# Mutating a nanobody against ThiS

The target was the bacterial thiamine biosynthesis protein ThiS.

Target sequence: MPIKVILSSTLRKYVPGYDPIKGLEMEVEEGTTLKDVMVRLKIPEKDIKIAMVNGVRVRLNKKLEGNERIGLFPAVGGG

Starting nanobody, numbered sequentially along the chain: QVQLQESGGGLVQPGGSLRLSCAASGRTDGALNMSWFRQAPGKEREFVATADLIDGSTFYADSVQGRFTVSRDNAKNTVYLQMNSLKPEDTAVYYCAILIRLRRTTLRDYWGQGTQVTVSS

Modelled complex:
């Protein structure tokens, strides 16, 4: 199932070649949570302050349903 | 397409060891990492270990740190999970996953079928 991941600021370092205009498209399996996505991208949980799904703040155990736009925002702003 | 073949699961007594294997075949160009996850009955799937296929680094969940070791073949198509000092709480289906970059802005995650590990006296 397709999802789009938008990475802010210092989190972009975890995805080499991240395009801030297009974002990152991922095809994930059914049952994938937001935490799973972070693990697959090797983004440490401690680096995340805010996670959003379709503009709504969520916890990392949020189960994805496909076609979501995910925003991840760092614990330390920056840039 | 990518195919993952897991092996090495089984029944073992507490304190024992097992070695899992995950062989990736098919179109593996663009592979970024291979990871192990596990899921026990009635529990959420959890991360176990990852091997970065670009820089060779490894990373482990706290619950297995010091007991499990992930390693890879230099050909980058096979990873292993050496599990030592096994505990009943390590009982789960263990999954291998490979993350592939298809294009600069597109990734695809592939998962194996899983192999059962049972730690019981």
């Amino acid at each position: 199932m397709p999802i789009k991941v938008i990475l802010s600021s210092t989190l972009r370092k975890y995805v080499p070649g991240y395009d801030p205009i297009k974002g990152l498209e991922m095809e994930v399996e059914e049952g994938t949570t937001l935490k799973d996505v972070m693990v697959r991208l090797k983004i440490p949980e401690k680096d995340i302050k805010i996670a959003m799904v379709n503009g709504v703040r969520v916890r990392l155990n949020k189960k994805l349903e496909g076609n979501e736009r995910i925003g991840l925002f760092p614990a330390v702003g920056g840039g | 397409q990518v195919q993952l073949q897991e092996s090495g699961g089984g029944l073992v007594q507490p304190g024992g060891s097992l070695r899992l294997s995950c062989a990736a075949s098919g179109r593996t160009d663009g592979a970024l990492n291979m990871s192990w996850f596990r899921q026990a009955p009635g529990k959420e799937r959890e991360f176990v270990a990852t091997a970065d296929l670009i820089d060779g680094s490894t990373f482990y969940a706290d619950s297995v740190q010091g007991r499990f070791t992930v390693s890879r073949d230099n050909a980058k198509n096979t990873v292993y999970l050496q599990m030592n000092s096994l505990k009943p709480e390590d009982t789960a289906v263990y999954y291998c996953a490979i993350l592939i970059r298809l294009r600069r802005t597109t990734l695809r995650d592939y998962w194996g079928q899983g192999t059962q590990v049972t730690v019981s006296s």

Binding was never measured; every structure and outcome described here was computed by a predictive model.

## Trial 1: Asparagine in place of Thr105

Asparagine in place of Thr105, in the nanobody's CDR3, improved predicted binding. Threonine had rested against target Asp19 and Lys22. Asparagine exchanged that packing for a hydrogen bond to the Asp19 backbone, a plausible source of the gain, and kept the backbone pairing with target Glu25. This design replaced the starting one as the reference for comparison.

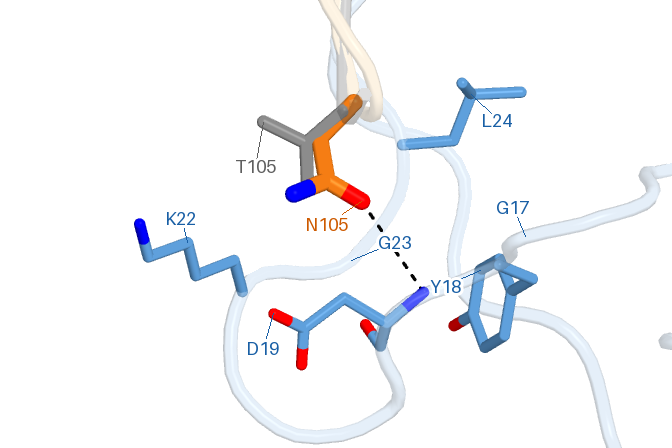
Binder Thr105 (gray) and its asparagine replacement (orange), with target residues including Asp19 and Lys22 in blue. Each close-up shows one of several predicted models, with close polar atoms joined by dashes; the description keeps to bonds found in a majority of the models.

## Trial 2: Phenylalanine in place of Arg101

Phenylalanine in place of Arg101, in CDR3, was strongly disfavored by the calculation. Arginine had hydrogen-bonded to the backbone of target Pro16, which a phenyl ring cannot do. The model could not place the variant reliably, so the cause remained uncertain.

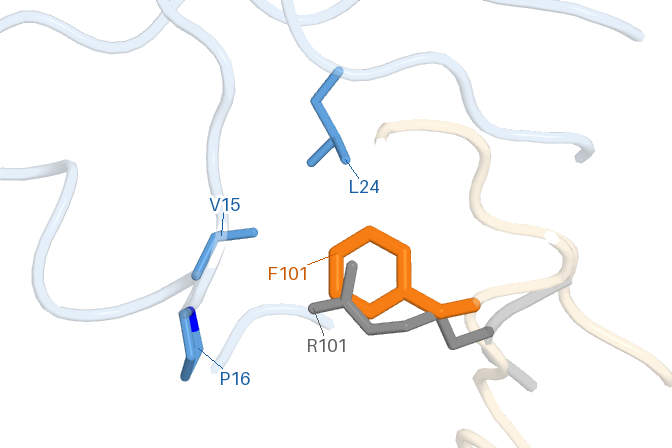
Phenylalanine replacing binder Arg101, with target Val15, Pro16 and Leu24.

## Trial 3: Glutamate in place of Ala97

With glutamate in place of Ala97, at the base of CDR3, the design ranked far lower. Alanine had only grazed target Arg40. Although an acid might seem a natural partner, no dependable complex emerged, perhaps for lack of room.

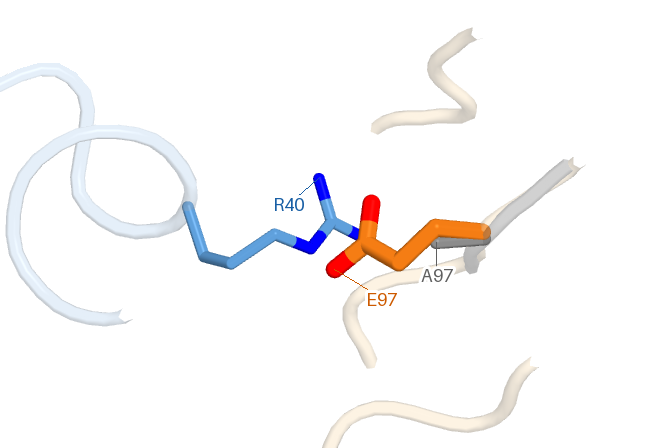
Glutamate replacing binder Ala97, overlaid on the reference pose with target Arg40.

## Trial 4: Tryptophan in place of Leu99

Tryptophan in place of Leu99, in CDR3, was predicted to diminish binding sharply. Leucine had lain against target Arg40. The much larger indole may not have fitted there, though the variant's placement was too uncertain to tell.

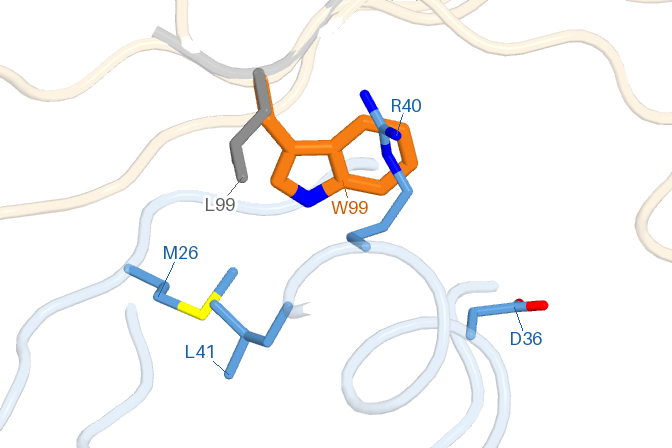
Tryptophan replacing binder Leu99, overlaid on the reference pose with target Met26, Asp36, Arg40 and Leu41.

## Trial 5: Asparagine in place of Leu99

Asparagine in place of Leu99 made the nanobody much less likely to bind, by the model. No clear binding arrangement was found. A polar amide was probably a poor substitute for leucine's hydrocarbon surface against target Arg40.

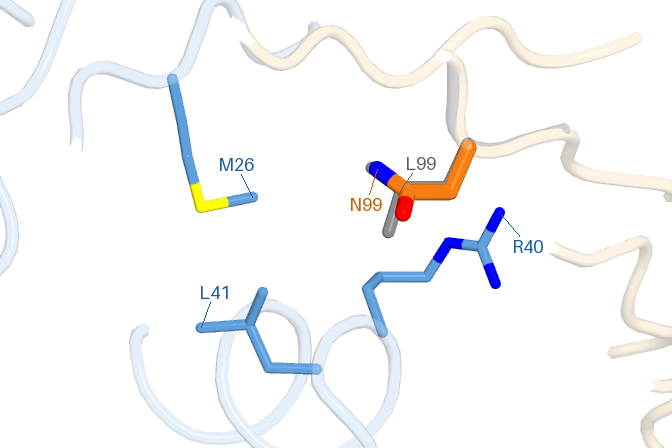
Asparagine replacing binder Leu99, overlaid on the reference pose with target Met26, Arg40 and Leu41.

## Trial 6: Aspartate in place of Asn33

Aspartate in place of Asn33, in CDR1, greatly reduced predicted binding. Asparagine had hydrogen-bonded to both the backbone and side chain of target Arg40. Aspartate instead formed salt bridges with target Arg40 and Lys42, while binder Arg101 lost its bond to target Pro16. Charge pairing apparently did not make up for the lost hydrogen bonds.

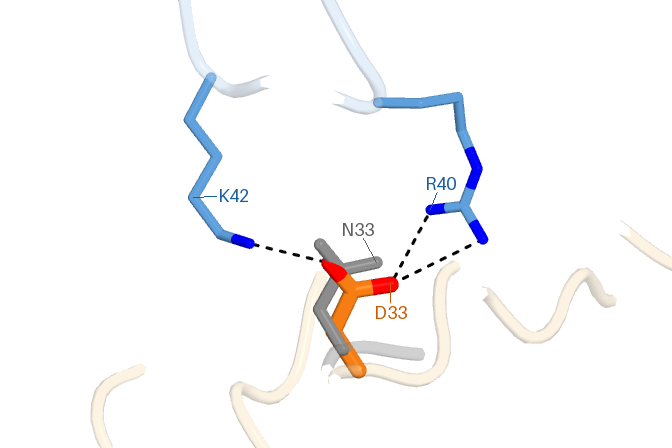
Aspartate replacing binder Asn33, with target Arg40 and Lys42.

## Trial 7: Lysine in place of Arg101

Lysine in place of Arg101 ranked far below the reference. It kept the positive charge but only brushed target Pro16, losing the hydrogen bond. Together with the phenylalanine result, this suggested that arginine's reach and hydrogen-bonding geometry mattered.

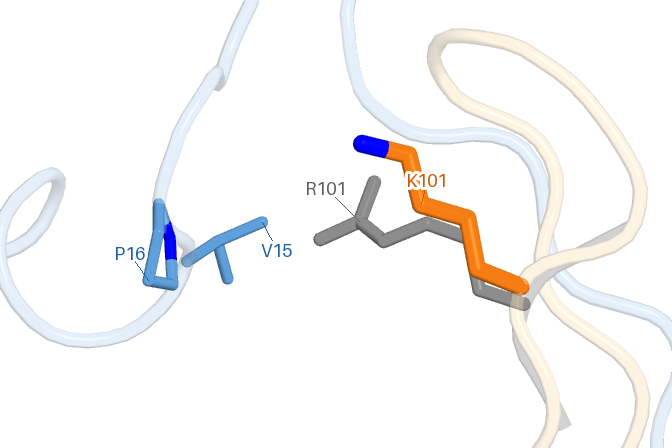
Lysine replacing binder Arg101, with target Val15 and Pro16.

## Trial 8: Lysine in place of Asn105

The calculation strongly disfavored lysine in place of Asn105. Asparagine had bonded to the backbones of target Asp19 and Glu25, whereas the variant had no trustworthy placement. This CDR3 site may suit compact, neutral side chains better than long, charged ones.

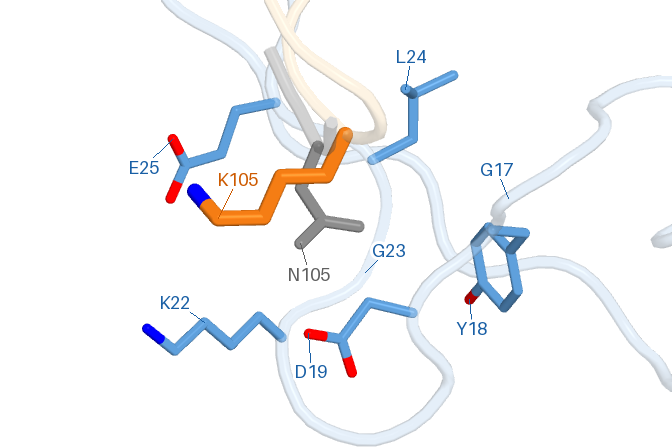
Lysine replacing binder Asn105, with target residues including Asp19, Lys22 and Glu25.

## Trial 9: Tryptophan in place of Ala97

Predicted binding fell steeply with tryptophan in place of Ala97. Alanine's light contact with target Arg40 gave way to an unresolved complex. Since glutamate had also fared badly, added bulk was a likely common cause.

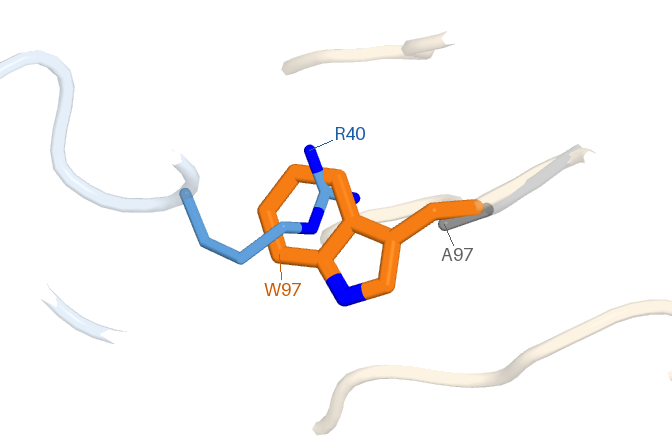
Tryptophan replacing binder Ala97, overlaid on the reference pose with target Arg40.

## Trial 10: Isoleucine in place of Leu99

Isoleucine in place of Leu99 ranked much lower. Despite matching leucine in size and nonpolar character, it yielded no reliable complex. All three replacements were consistent with a need for leucine's particular shape against target Arg40.

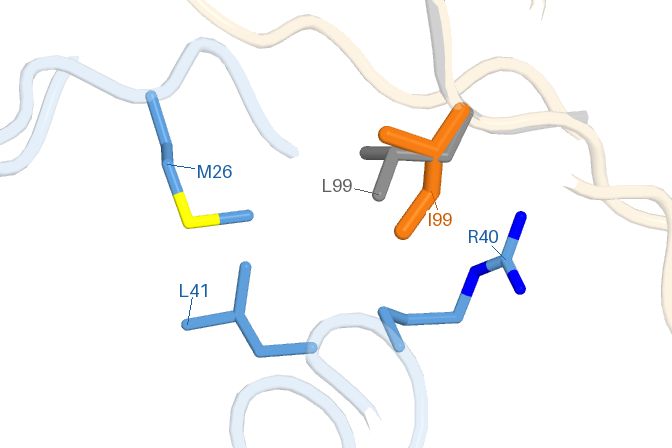
Isoleucine replacing binder Leu99, overlaid on the reference pose with target Met26, Arg40 and Leu41.

## Trial 11: Tyrosine in place of Arg104

Tyrosine in place of Arg104, in CDR3, was predicted to diminish binding greatly. Arginine had formed a salt bridge with target Asp19. The neutral ring could not supply that pairing and merely skimmed target Gly17.

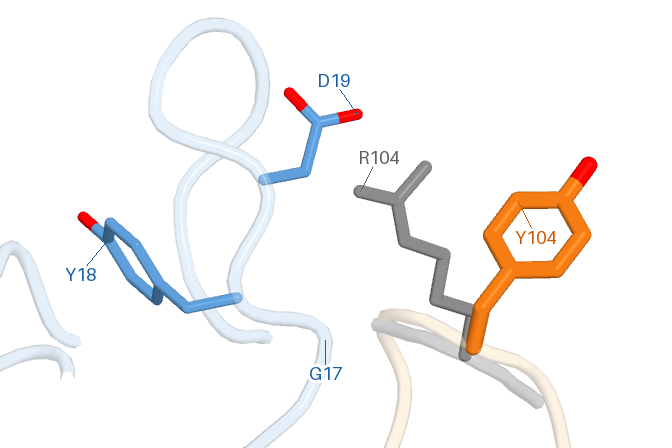
Tyrosine replacing binder Arg104, with target Gly17, Tyr18 and Asp19.

## Trial 12: Serine in place of Arg104

By the model, serine in place of Arg104 made binding far less likely. Serine held no lasting contact, and binder Asn105 lost its backbone pairing with target Glu25. Binder Asp52, Ile98 and Thr106 gained contacts with target Lys42, Arg40 and Met26, respectively, without rescuing the design. As with tyrosine, the missing salt bridge probably contributed.

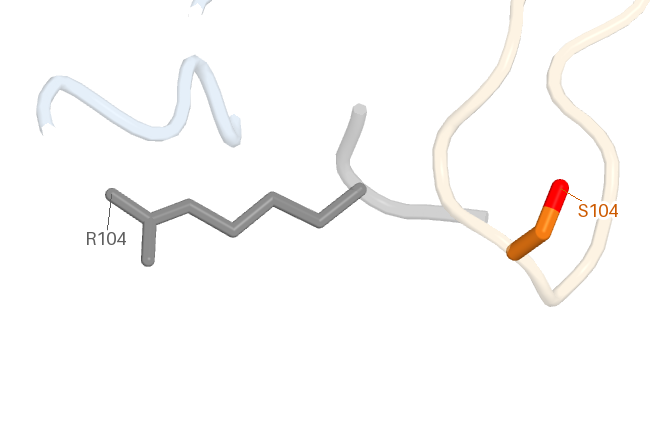
Serine replacing binder Arg104, with the reference overlaid on the new pose and no target residue near enough to draw.

## Trial 13: Alanine in place of Asn33

Alanine in place of Asn33 was heavily disfavored by the calculation. The model settled on no convincing complex, possibly because a methyl group cannot reproduce the amide's hydrogen bonding to target Arg40.

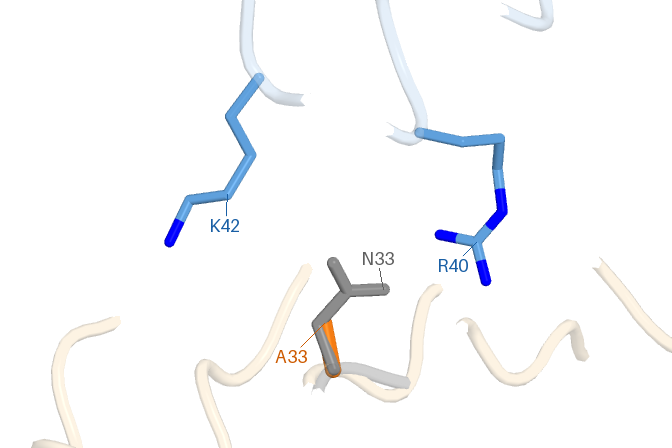
Alanine replacing binder Asn33, overlaid on the reference pose with target Arg40 and Lys42.

## Trial 14: Leucine in place of Asp109

Leucine in place of Asp109, in CDR3, sharply reduced predicted binding. Aspartate had paired backbones with target Glu27 and lain against target Arg40 in a salt bridge. The variant's contacts could not be established, but losing that charge was a likely explanation.

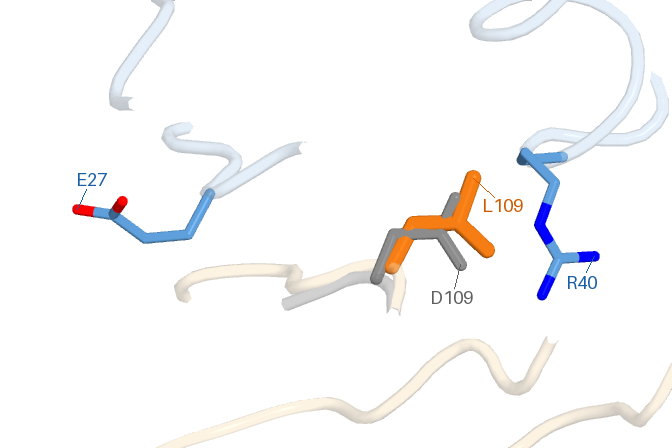
Leucine replacing binder Asp109, overlaid on the reference pose with target Glu27 and Arg40.

## Trial 15: Arginine in place of Tyr110

Arginine in place of Tyr110, in CDR3, ranked higher. Tyrosine had scarcely reached target Glu29, whereas arginine rested against it. Binder Arg108 also gained a salt bridge with target Glu27, and the backbone of binder Trp111 bonded to Glu29. Added positive charge seemed to suit this acidic stretch. The new reference carried both Asn105 and Arg110.

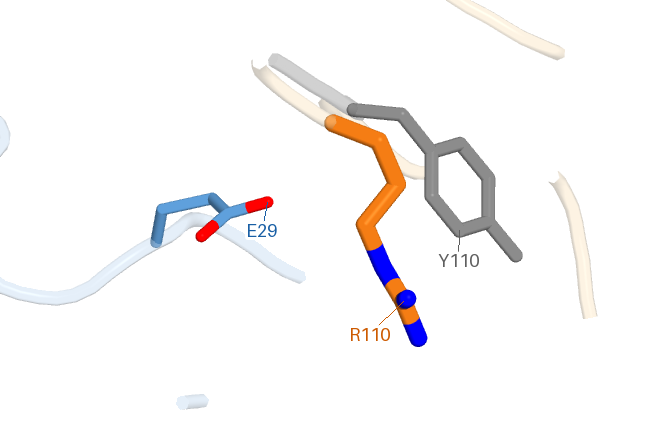
Arginine replacing binder Tyr110, with target Glu29.

## Trial 16: Methionine in place of Asn33

With methionine in place of Asn33, the nanobody ranked far lower. Its position on the target was uncertain. Like aspartate and alanine, methionine lacks a side-chain hydrogen-bond donor, which may be what the backbone of target Arg40 required.

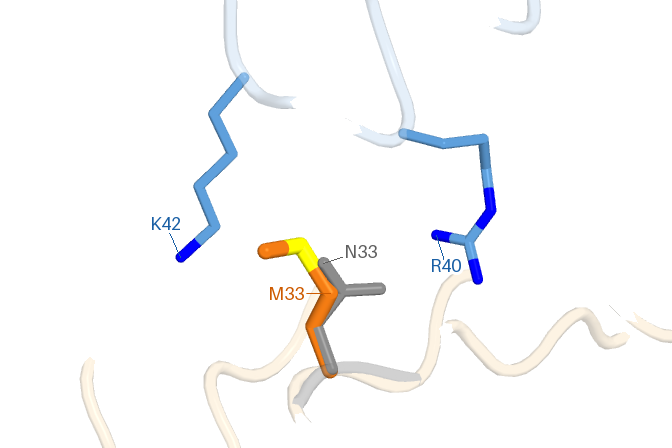
Methionine replacing binder Asn33, overlaid on the reference pose with target Arg40 and Lys42.

## Trial 17: Methionine in place of Leu107

Methionine in place of Leu107, in CDR3, was predicted to boost binding. It kept the backbone pairing with target Glu25 and Glu27 and the contact with target Leu24, but leaned on target Leu41 instead of Met26. Its flexible chain may have fitted this hydrophobic patch better. Elsewhere, binder Arg104 gained packing against target Asp19, while binder Thr106 and Arg110 lost theirs against target Glu25 and Glu29, respectively. The mutation was kept.

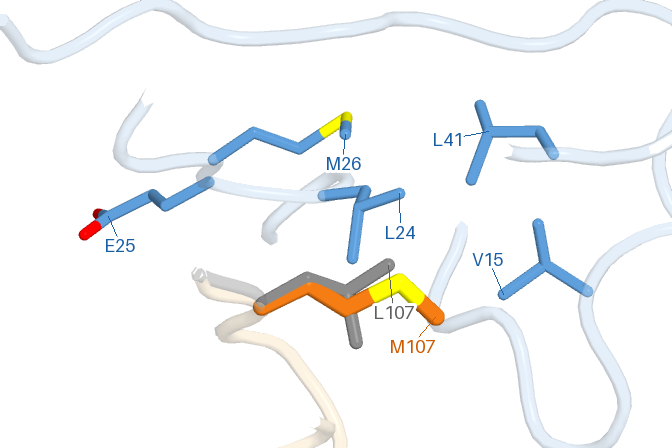
Methionine replacing binder Leu107, with target residues including Leu24, Met26 and Leu41.

## Asn105, Met107 and Arg110 together

The best design combined these three CDR3 mutations. It ranked far above the starting nanobody, and its interface was predicted with confidence.

Final sequence: QVQLQESGGGLVQPGGSLRLSCAASGRTDGALNMSWFRQAPGKEREFVATADLIDGSTFYADSVQGRFTVSRDNAKNTVYLQMNSLKPEDTAVYYCAILIRLRRNTMRDRWGQGTQVTVSS

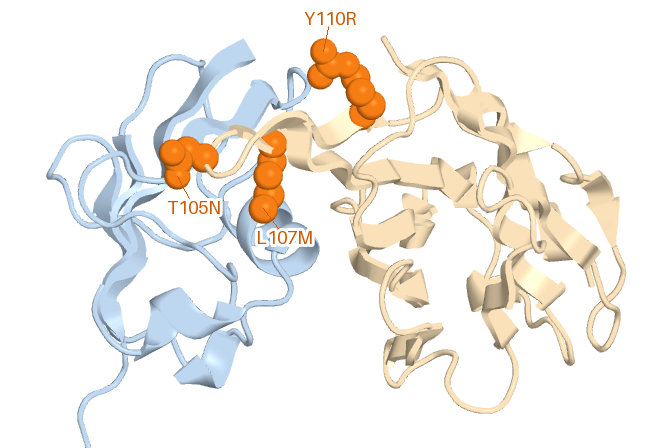
The final complex, with the target pale blue, the binder pale orange and the mutated side chains as orange spheres.

## What the predictions favored against ThiS

The predictions favored a binder that surrounded target Arg40 with an amide at position 33, leucine at 99, an acid at 109 and a small residue at 97. Binder Ser35 and Phe37 also contacted this arginine but were never varied.

CDR3 paired its backbone with the target strand at Glu25 and Glu27. Along that stretch of the binder, the model preferred compact, polar asparagine at 105, flexible, hydrophobic methionine at 107, and arginine at 110, which in the final design joined binder Arg108 in salt bridging to target Glu27. Arginines at binder positions 101 and 104 were favored for reaching the target loop from Pro16 to Asp19.

The calculations argued against enlarging binder Ala97, putting lysine at 105, removing the charges at 104 and 109, or trading the hydrogen bonds of Asn33 for salt bridges. Even conservative mutations, isoleucine at 99 and lysine at 101, were strongly disfavored.